The target was a metal-dependent hydrolase from Desulfobacteraceae.

Target sequence, possibly a single domain: MQKRWGSLSDKGTVTLNTDLIGAPKECIEYVIMHELCHLKYNDHSPDFYKYLDSVIPGWERIKHKL

Starting nanobody binder, numbered sequentially along the chain: QVQLQESGGGLVQAGGSLRLSCAASGSTDSIELMGWYRQAPGKQRELVAHSSRGGTTYYADSVKGRFTISRDNAKNTVYLQMNSLKPEDTAVYYCNAISRESYYELTIYWGQGTQVTVSS

Modelled complex:
Amino acid sequence: MQKRWGSLSDKGTVTLNTDLIGAPKECIEYVIMHELCHLKYNDHSPDFYKYLDSVIPGWERIKHKL
Amino acid sequence: QVQLQESGGGLVQAGGSLRLSCAASGSTDSIELMGWYRQAPGKQRELVAHSSRGGTTYYADSVKGRFTISRDNAKNTVYLQMNSLKPEDTAVYYCNAISRESYYELTIYWGQGTQVTVSS
Repeated sequence: MQKRWGSLSDKGTVTLNTDLIGAPKECIEYVIMHELCHLKYNDHSPDFYKYLDSVIPGWERIKHKL
Repeated sequence: QVQLQESGGGLVQAGGSLRLSCAASGSTDSIELMGWYRQAPGKQRELVAHSSRGGTTYYADSVKGRFTISRDNAKNTVYLQMNSLKPEDTAVYYCNAISRESYYELTIYWGQGTQVTVSS
């Protein structure tokens, strides 16, 4: 089961997993930006990841630090 | 609470330029990210550009090289310089701010939107 680092509510709240305490700032921003991409694609389809790649080039490297 | 006020939209011919501004007021010390989204009729709202408090910028591929986001932290204002505009850039442009409520919780704030129309 993959770890869930954040969520986006219908009311526009981004909630971060408490396990992110002490994570590098770029990792926190990655999680925030990942959740914001769900405003356009509400799943983890190939289109979602193409969009994520466009807005955060190299996001996989950042995610691996988590 | 954060309030956002956009300005600078309008009608421009293809190849032209516009500069959007968005001023934030209220609890602005908590803002982590400010930026711009856009929504064309019948489409989902999509990111155009974001700027973090630390100066990191994020752009959609469709605008890279043409649009530049900048931020004046002293005025709590973000700008979007839009050059080489194309008809496909036609949309309502929304300012947004991502404000930290706690270490683990952030709220998304939106402006009312400003229309950008690019004619061929």

All structures and binding effects described here were computed, and only experiments could confirm them.

## Variant 1: S52I

The substitution S52I, in CDR2, was predicted to be damaging. Serine had only grazed target E29, whereas isoleucine packed against it, setting a nonpolar group beside an acid. Elsewhere, binder L33 lost contact with target I32, binder E46 its salt bridge to target K40, and binder L47 its backbone hydrogen bond to target Y51. Both the mismatch and these losses may have contributed. The starting design remained the current lead.

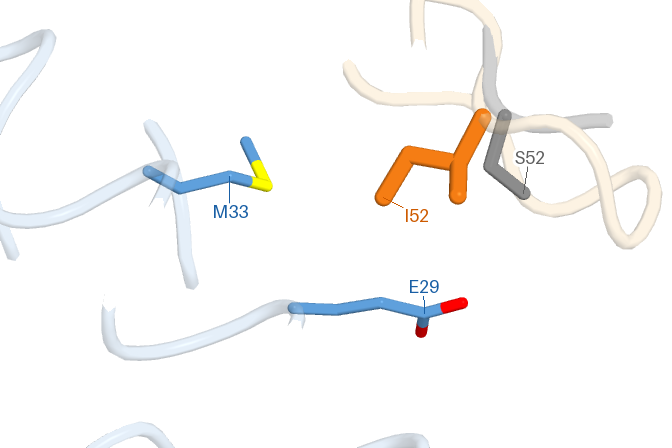
S52I with target E29 and M33; close-ups show the old side chain in gray, the new one in orange and target residues in blue. The close-ups each come from a single predicted structure, whose polar contacts are dashed; the description keeps to bonds found in a majority of the models.

## Variant 2: G54V

With G54V, also in CDR2, computed binding stayed about level. Neither glycine nor valine made a lasting contact with the target, so the added nonpolar surface apparently had nothing to rest against. The substitution was not kept.

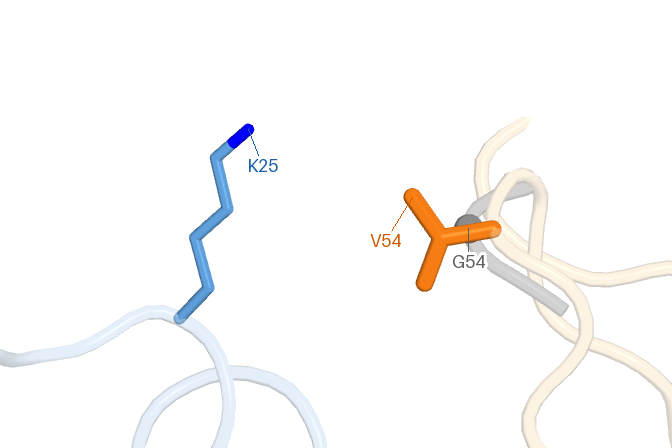
G54V with target K25.

## Variant 3: T107I

T107I in CDR3 was predicted to be tolerated, without a gain, and was set aside. Threonine had brushed target G12, while isoleucine lay against target T13. A new contact alone did not make a better design.

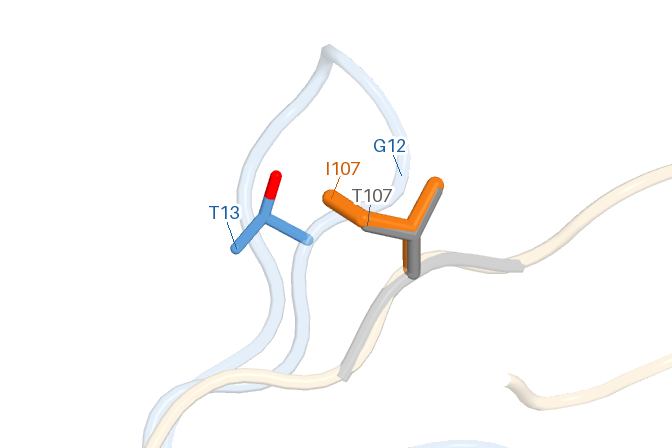
T107I with target G12 and T13.

## Variant 4: I98N

Under the CDR3 substitution I98N, computed binding went down sharply. Isoleucine had rested on L36 in a target helix, which asparagine scarcely reached. The two side chains are of broadly similar size, so the likely cost was exchanging hydrophobic packing for a polar amide in nonpolar surroundings.

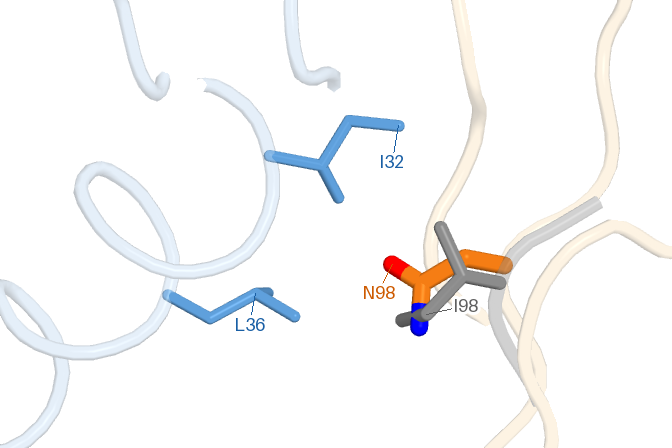
I98N with target I32 and L36.

## Variant 5: I98F

I98F, at the same position, was far inferior by the score. The variant could not be placed reliably on the target, so there were no contacts to compare with those of isoleucine on target L36. The rigid ring may have been too bulky. Hydrophobicity alone did not seem sufficient, and the binder kept I98.

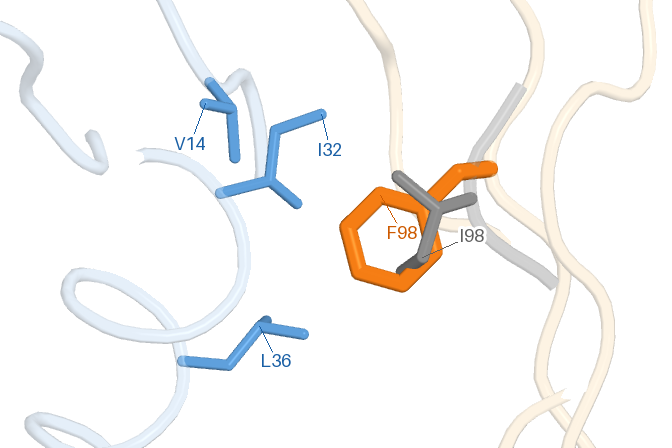
I98F with target V14, I32 and L36.

## Variant 6: Y59V

In CDR2, Y59V sent computed binding down. Tyrosine had made only glancing contact with target S54 and V55, and valine made no steady contact. Binder Y58 picked up packing on both residues, but binder L33, E46 and L47 lost the same interactions as with S52I. The tyrosine may therefore have mattered indirectly, by helping to position the binding face.

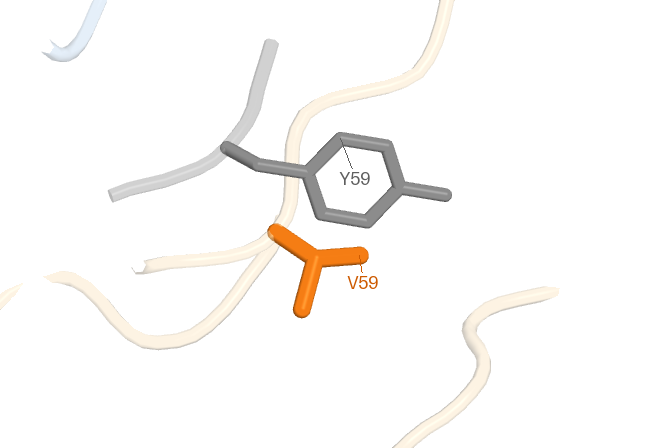
Y59V, with no target residue close enough to be drawn.

## Variant 7: E105I

E105I in CDR3 was about equal to the current lead by the score and was not adopted. Glutamate had lain against target T13; isoleucine instead met T15 on the same target strand, and binder Y104 gained contact with target L16. The negative charge appeared dispensable.

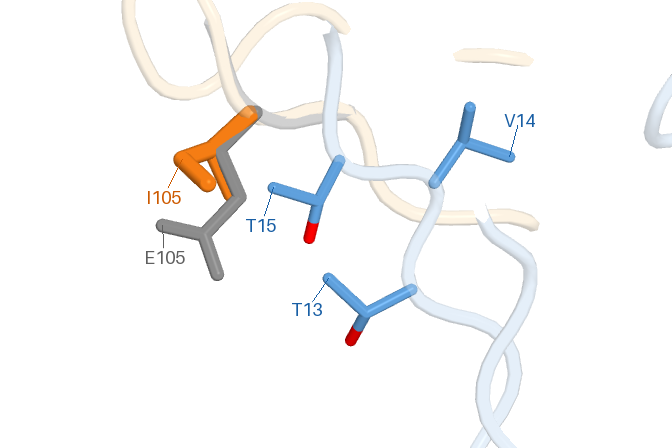
E105I with target T13, V14 and T15.

## Variant 8: Y104V

The neighboring substitution Y104V left computed binding essentially unchanged. Valine preserved the backbone hydrogen bond with target L16 and the packing on target T18, and also leaned on L16. Backbone pairing does not require an aromatic ring, which may explain why a smaller nonpolar residue sufficed. The current lead kept tyrosine.

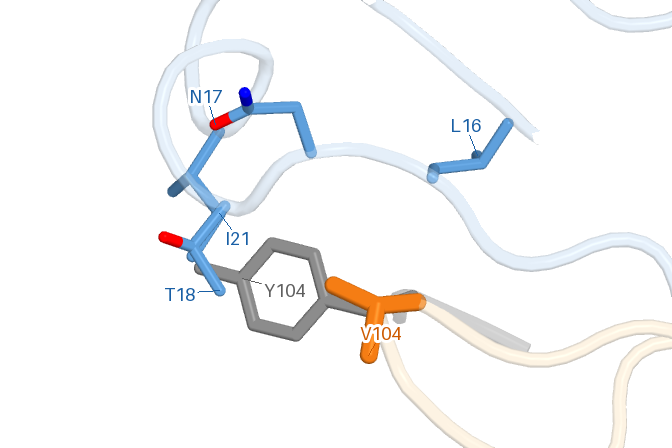
Y104V with target L16, N17, T18 and I21.

## Variant 9: T56R

T56R in CDR2 was predicted to be advantageous and was carried forward into the current lead. Threonine had hardly reached target E29. The longer arginine lay against target E26 and E29 and formed a salt bridge with the latter, so its positive charge plausibly suited this acidic stretch of helix. Meanwhile, binder Y104 gained contact with target N17, and binder I108 lost contact with target V14.

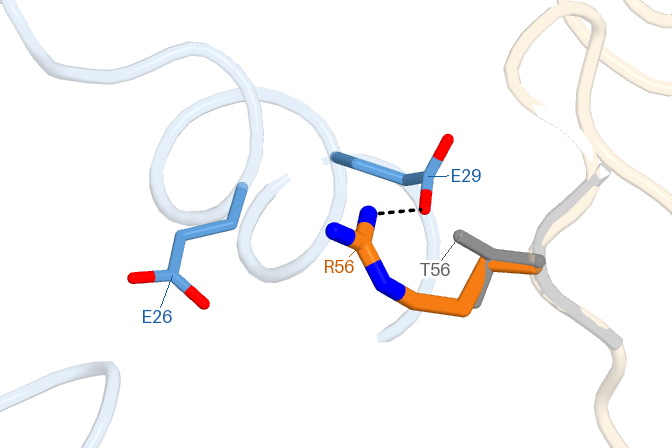
T56R with target E26 and E29.

## Variant 10: Y103R

With Y103R in CDR3, the design was inferior by the score to the current lead. Tyrosine had hydrogen-bonded to the backbone of target L20 and covered target I21. Arginine lost that bond and only skimmed I21, suggesting that a flexible, charged side chain was a poor replacement for a ring on this nonpolar patch.

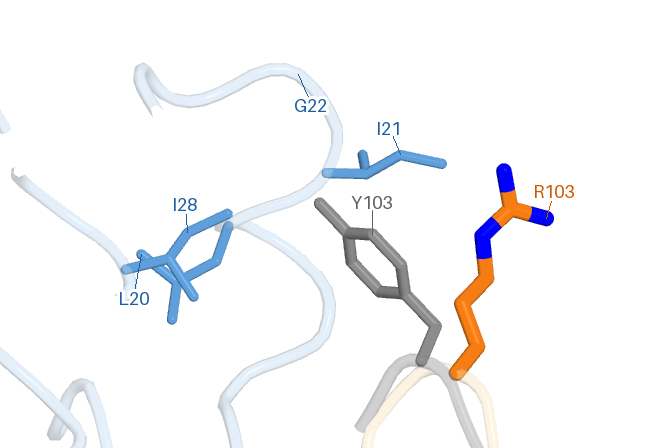
Y103R with target L20, I21, G22 and I28.

## Variant 11: L106V

L106V in CDR3 was predicted to be severely damaging. Leucine had nestled among target V14, L16 and I32. Valine retained the backbone hydrogen bond to V14 and the packing on V14 and I32 but, being shorter, no longer reached L16, probably leaving the hydrophobic cluster underfilled. Among other shifts, binder S52 lost a hydrogen bond that it made to target E29 in the current lead.

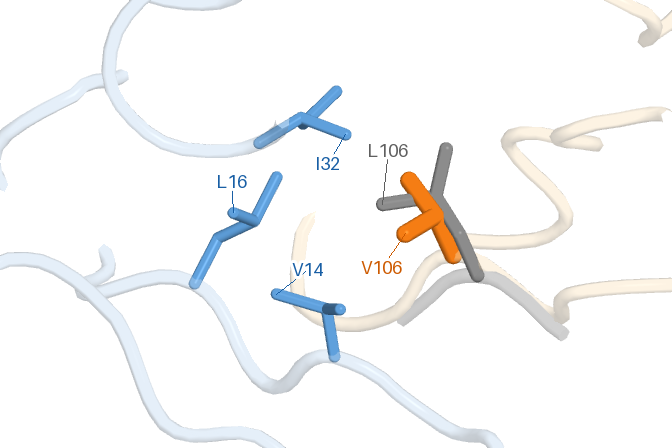
L106V with target V14, L16 and I32.

## Variant 12: L106M

For L106M, computed binding also went down, though less steeply. Methionine held the backbone bond and touched target L16 and I32, but gave up leucine's packing on target V14. Binder I108 regained contact with V14 without rescuing the result. Leucine's combination of length and branching seemed to let it reach across the whole cluster.

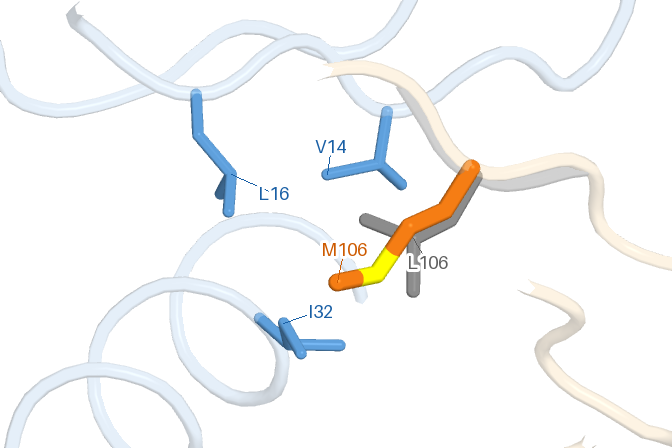
L106M with target V14, L16 and I32.

## Variant 13: Y103W

Y103W was predicted to be tolerated, but offered no advantage and was not retained. Tryptophan gave up tyrosine's hydrogen bond to the target L20 backbone while spreading over target L20, I21 and I28. Broader packing may have offset the missing bond, a compensation that arginine had not supplied.

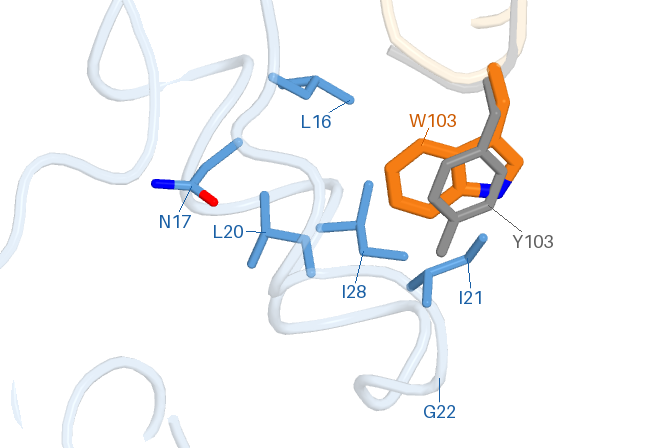
Y103W with target L16, N17, L20, I21, G22 and I28.

## Variant 14: Y104D

The Y104D variant was inferior by the score. Aspartate maintained the backbone bond with target L16 and contact with target T18, but lost tyrosine's packing on target L16 and N17. Since valine had been tolerated in the starting design, smaller size seemed a less likely cause than placing a charge beside nonpolar L16.

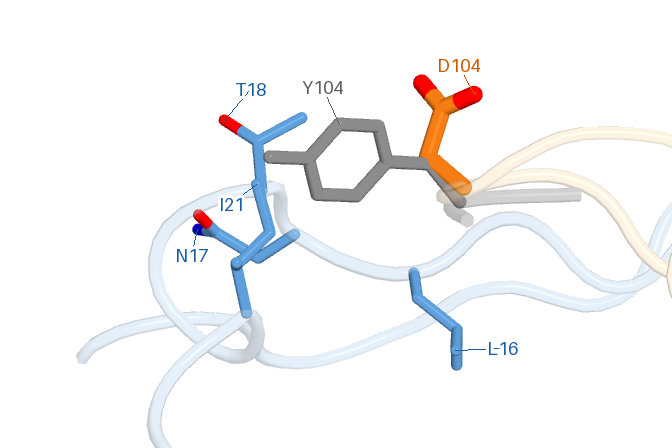
Y104D with target L16, N17, T18 and I21.

## Variant 15: R100W

With R100W in CDR3, computed binding went up, and the substitution joined T56R in the current lead. Arginine had only brushed target L16, I28 and I32, whereas tryptophan settled against all of them. Its broad ring probably buried more of the hydrophobic surface that binder L106 already partly covered. The gain came although binder Y104 lost contact with target N17.

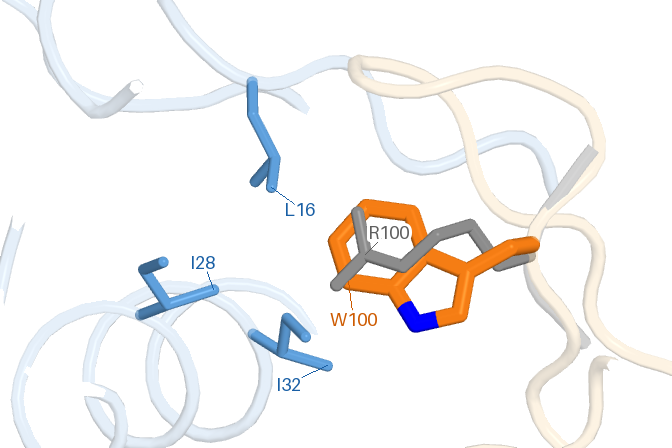
R100W with target L16, I28 and I32.

## Variant 16: H50I

H50I in CDR2 was superior by the score and was added to the current lead. Both histidine and isoleucine packed against target M33, while binder L33 lost contact with target I32 and M33, so the contacts did not explain the gain. An aliphatic side chain may simply have suited methionine better than a polar ring did.

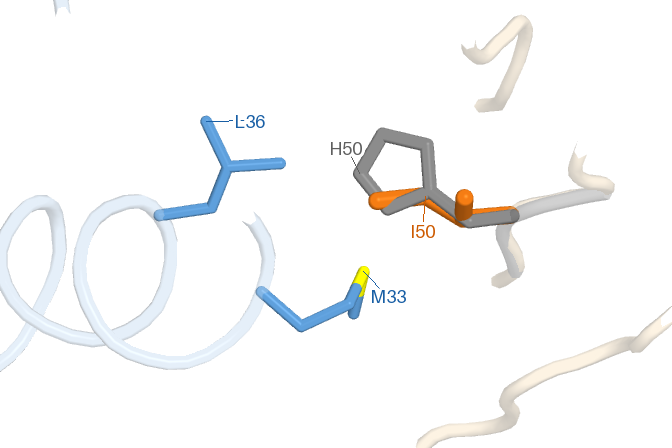
H50I with target M33 and L36.

## Variant 17: L106V

L106V, now made alongside T56R/R100W/H50I, was again predicted to be damaging, though less severely than before. Valine once more kept the backbone bond and the packing on target V14 and I32 but missed target L16; binder L33 gained contact with target E29. Binder W100 may have softened the loss by covering L16, but its role was not separated from that of H50I. Leucine stayed.

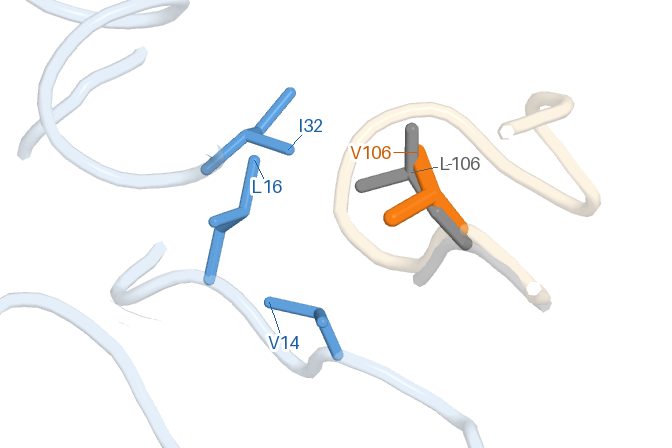
L106V with target V14, L16 and I32.

## The final design and what the target wants

The best design overall was H50I/T56R/R100W, far superior to the start by the score and with a confidently predicted interface.

Final sequence: QVQLQESGGGLVQAGGSLRLSCAASGSTDSIELMGWYRQAPGKQRELVAISSRGGRTYYADSVKGRFTISRDNAKNTVYLQMNSLKPEDTAVYYCNAISWESYYELTIYWGQGTQVTVSS

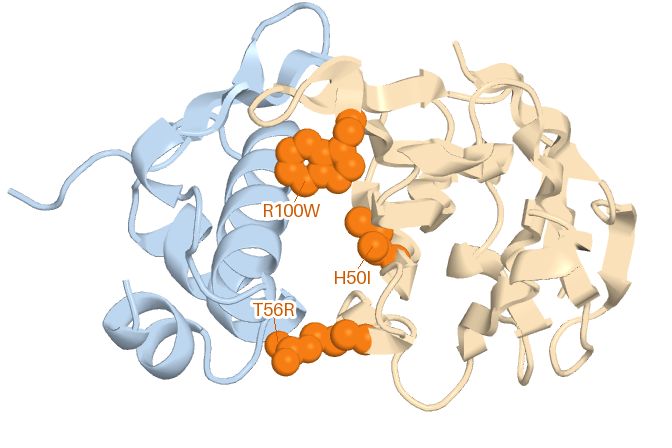
The final complex, with the target in pale blue, the binder in pale orange and side chains that differ from the start as orange spheres.

The predictions favored a CDR3 whose backbone, at binder positions 104, 106 and 108, paired with L16, V14 and G12 of the target strand, with well-fitted hydrophobic side chains alongside. Binder L106 spanned target V14, L16 and I32, binder W100 covered target L16, I28 and I32, and binder I98 met target L36. Position 103 accepted tyrosine or tryptophan against target I21, and 104 accepted tyrosine or valine. Binder positions 54, 105 and 107 were indifferent to the substitutions tried.

In CDR2, the predictions favored isoleucine at 50 against target M33, serine at 52 hydrogen-bonded to target E29, and arginine at 56. The arginine's salt bridge was not among the final contacts, so its lasting role was uncertain. Binder Y58 lay across target E29, M33, V55 and I56, and the binder's framework residues Y37 and W110 met target L39, but these positions were never varied.

The changes to avoid in the binder, by these predictions, were asparagine or phenylalanine at 98, valine or methionine at 106, arginine at 103, aspartate at 104, isoleucine at 52 and valine at 59. Added hydrophobicity appeared to help only where the side chain met a nonpolar target surface and matched its shape.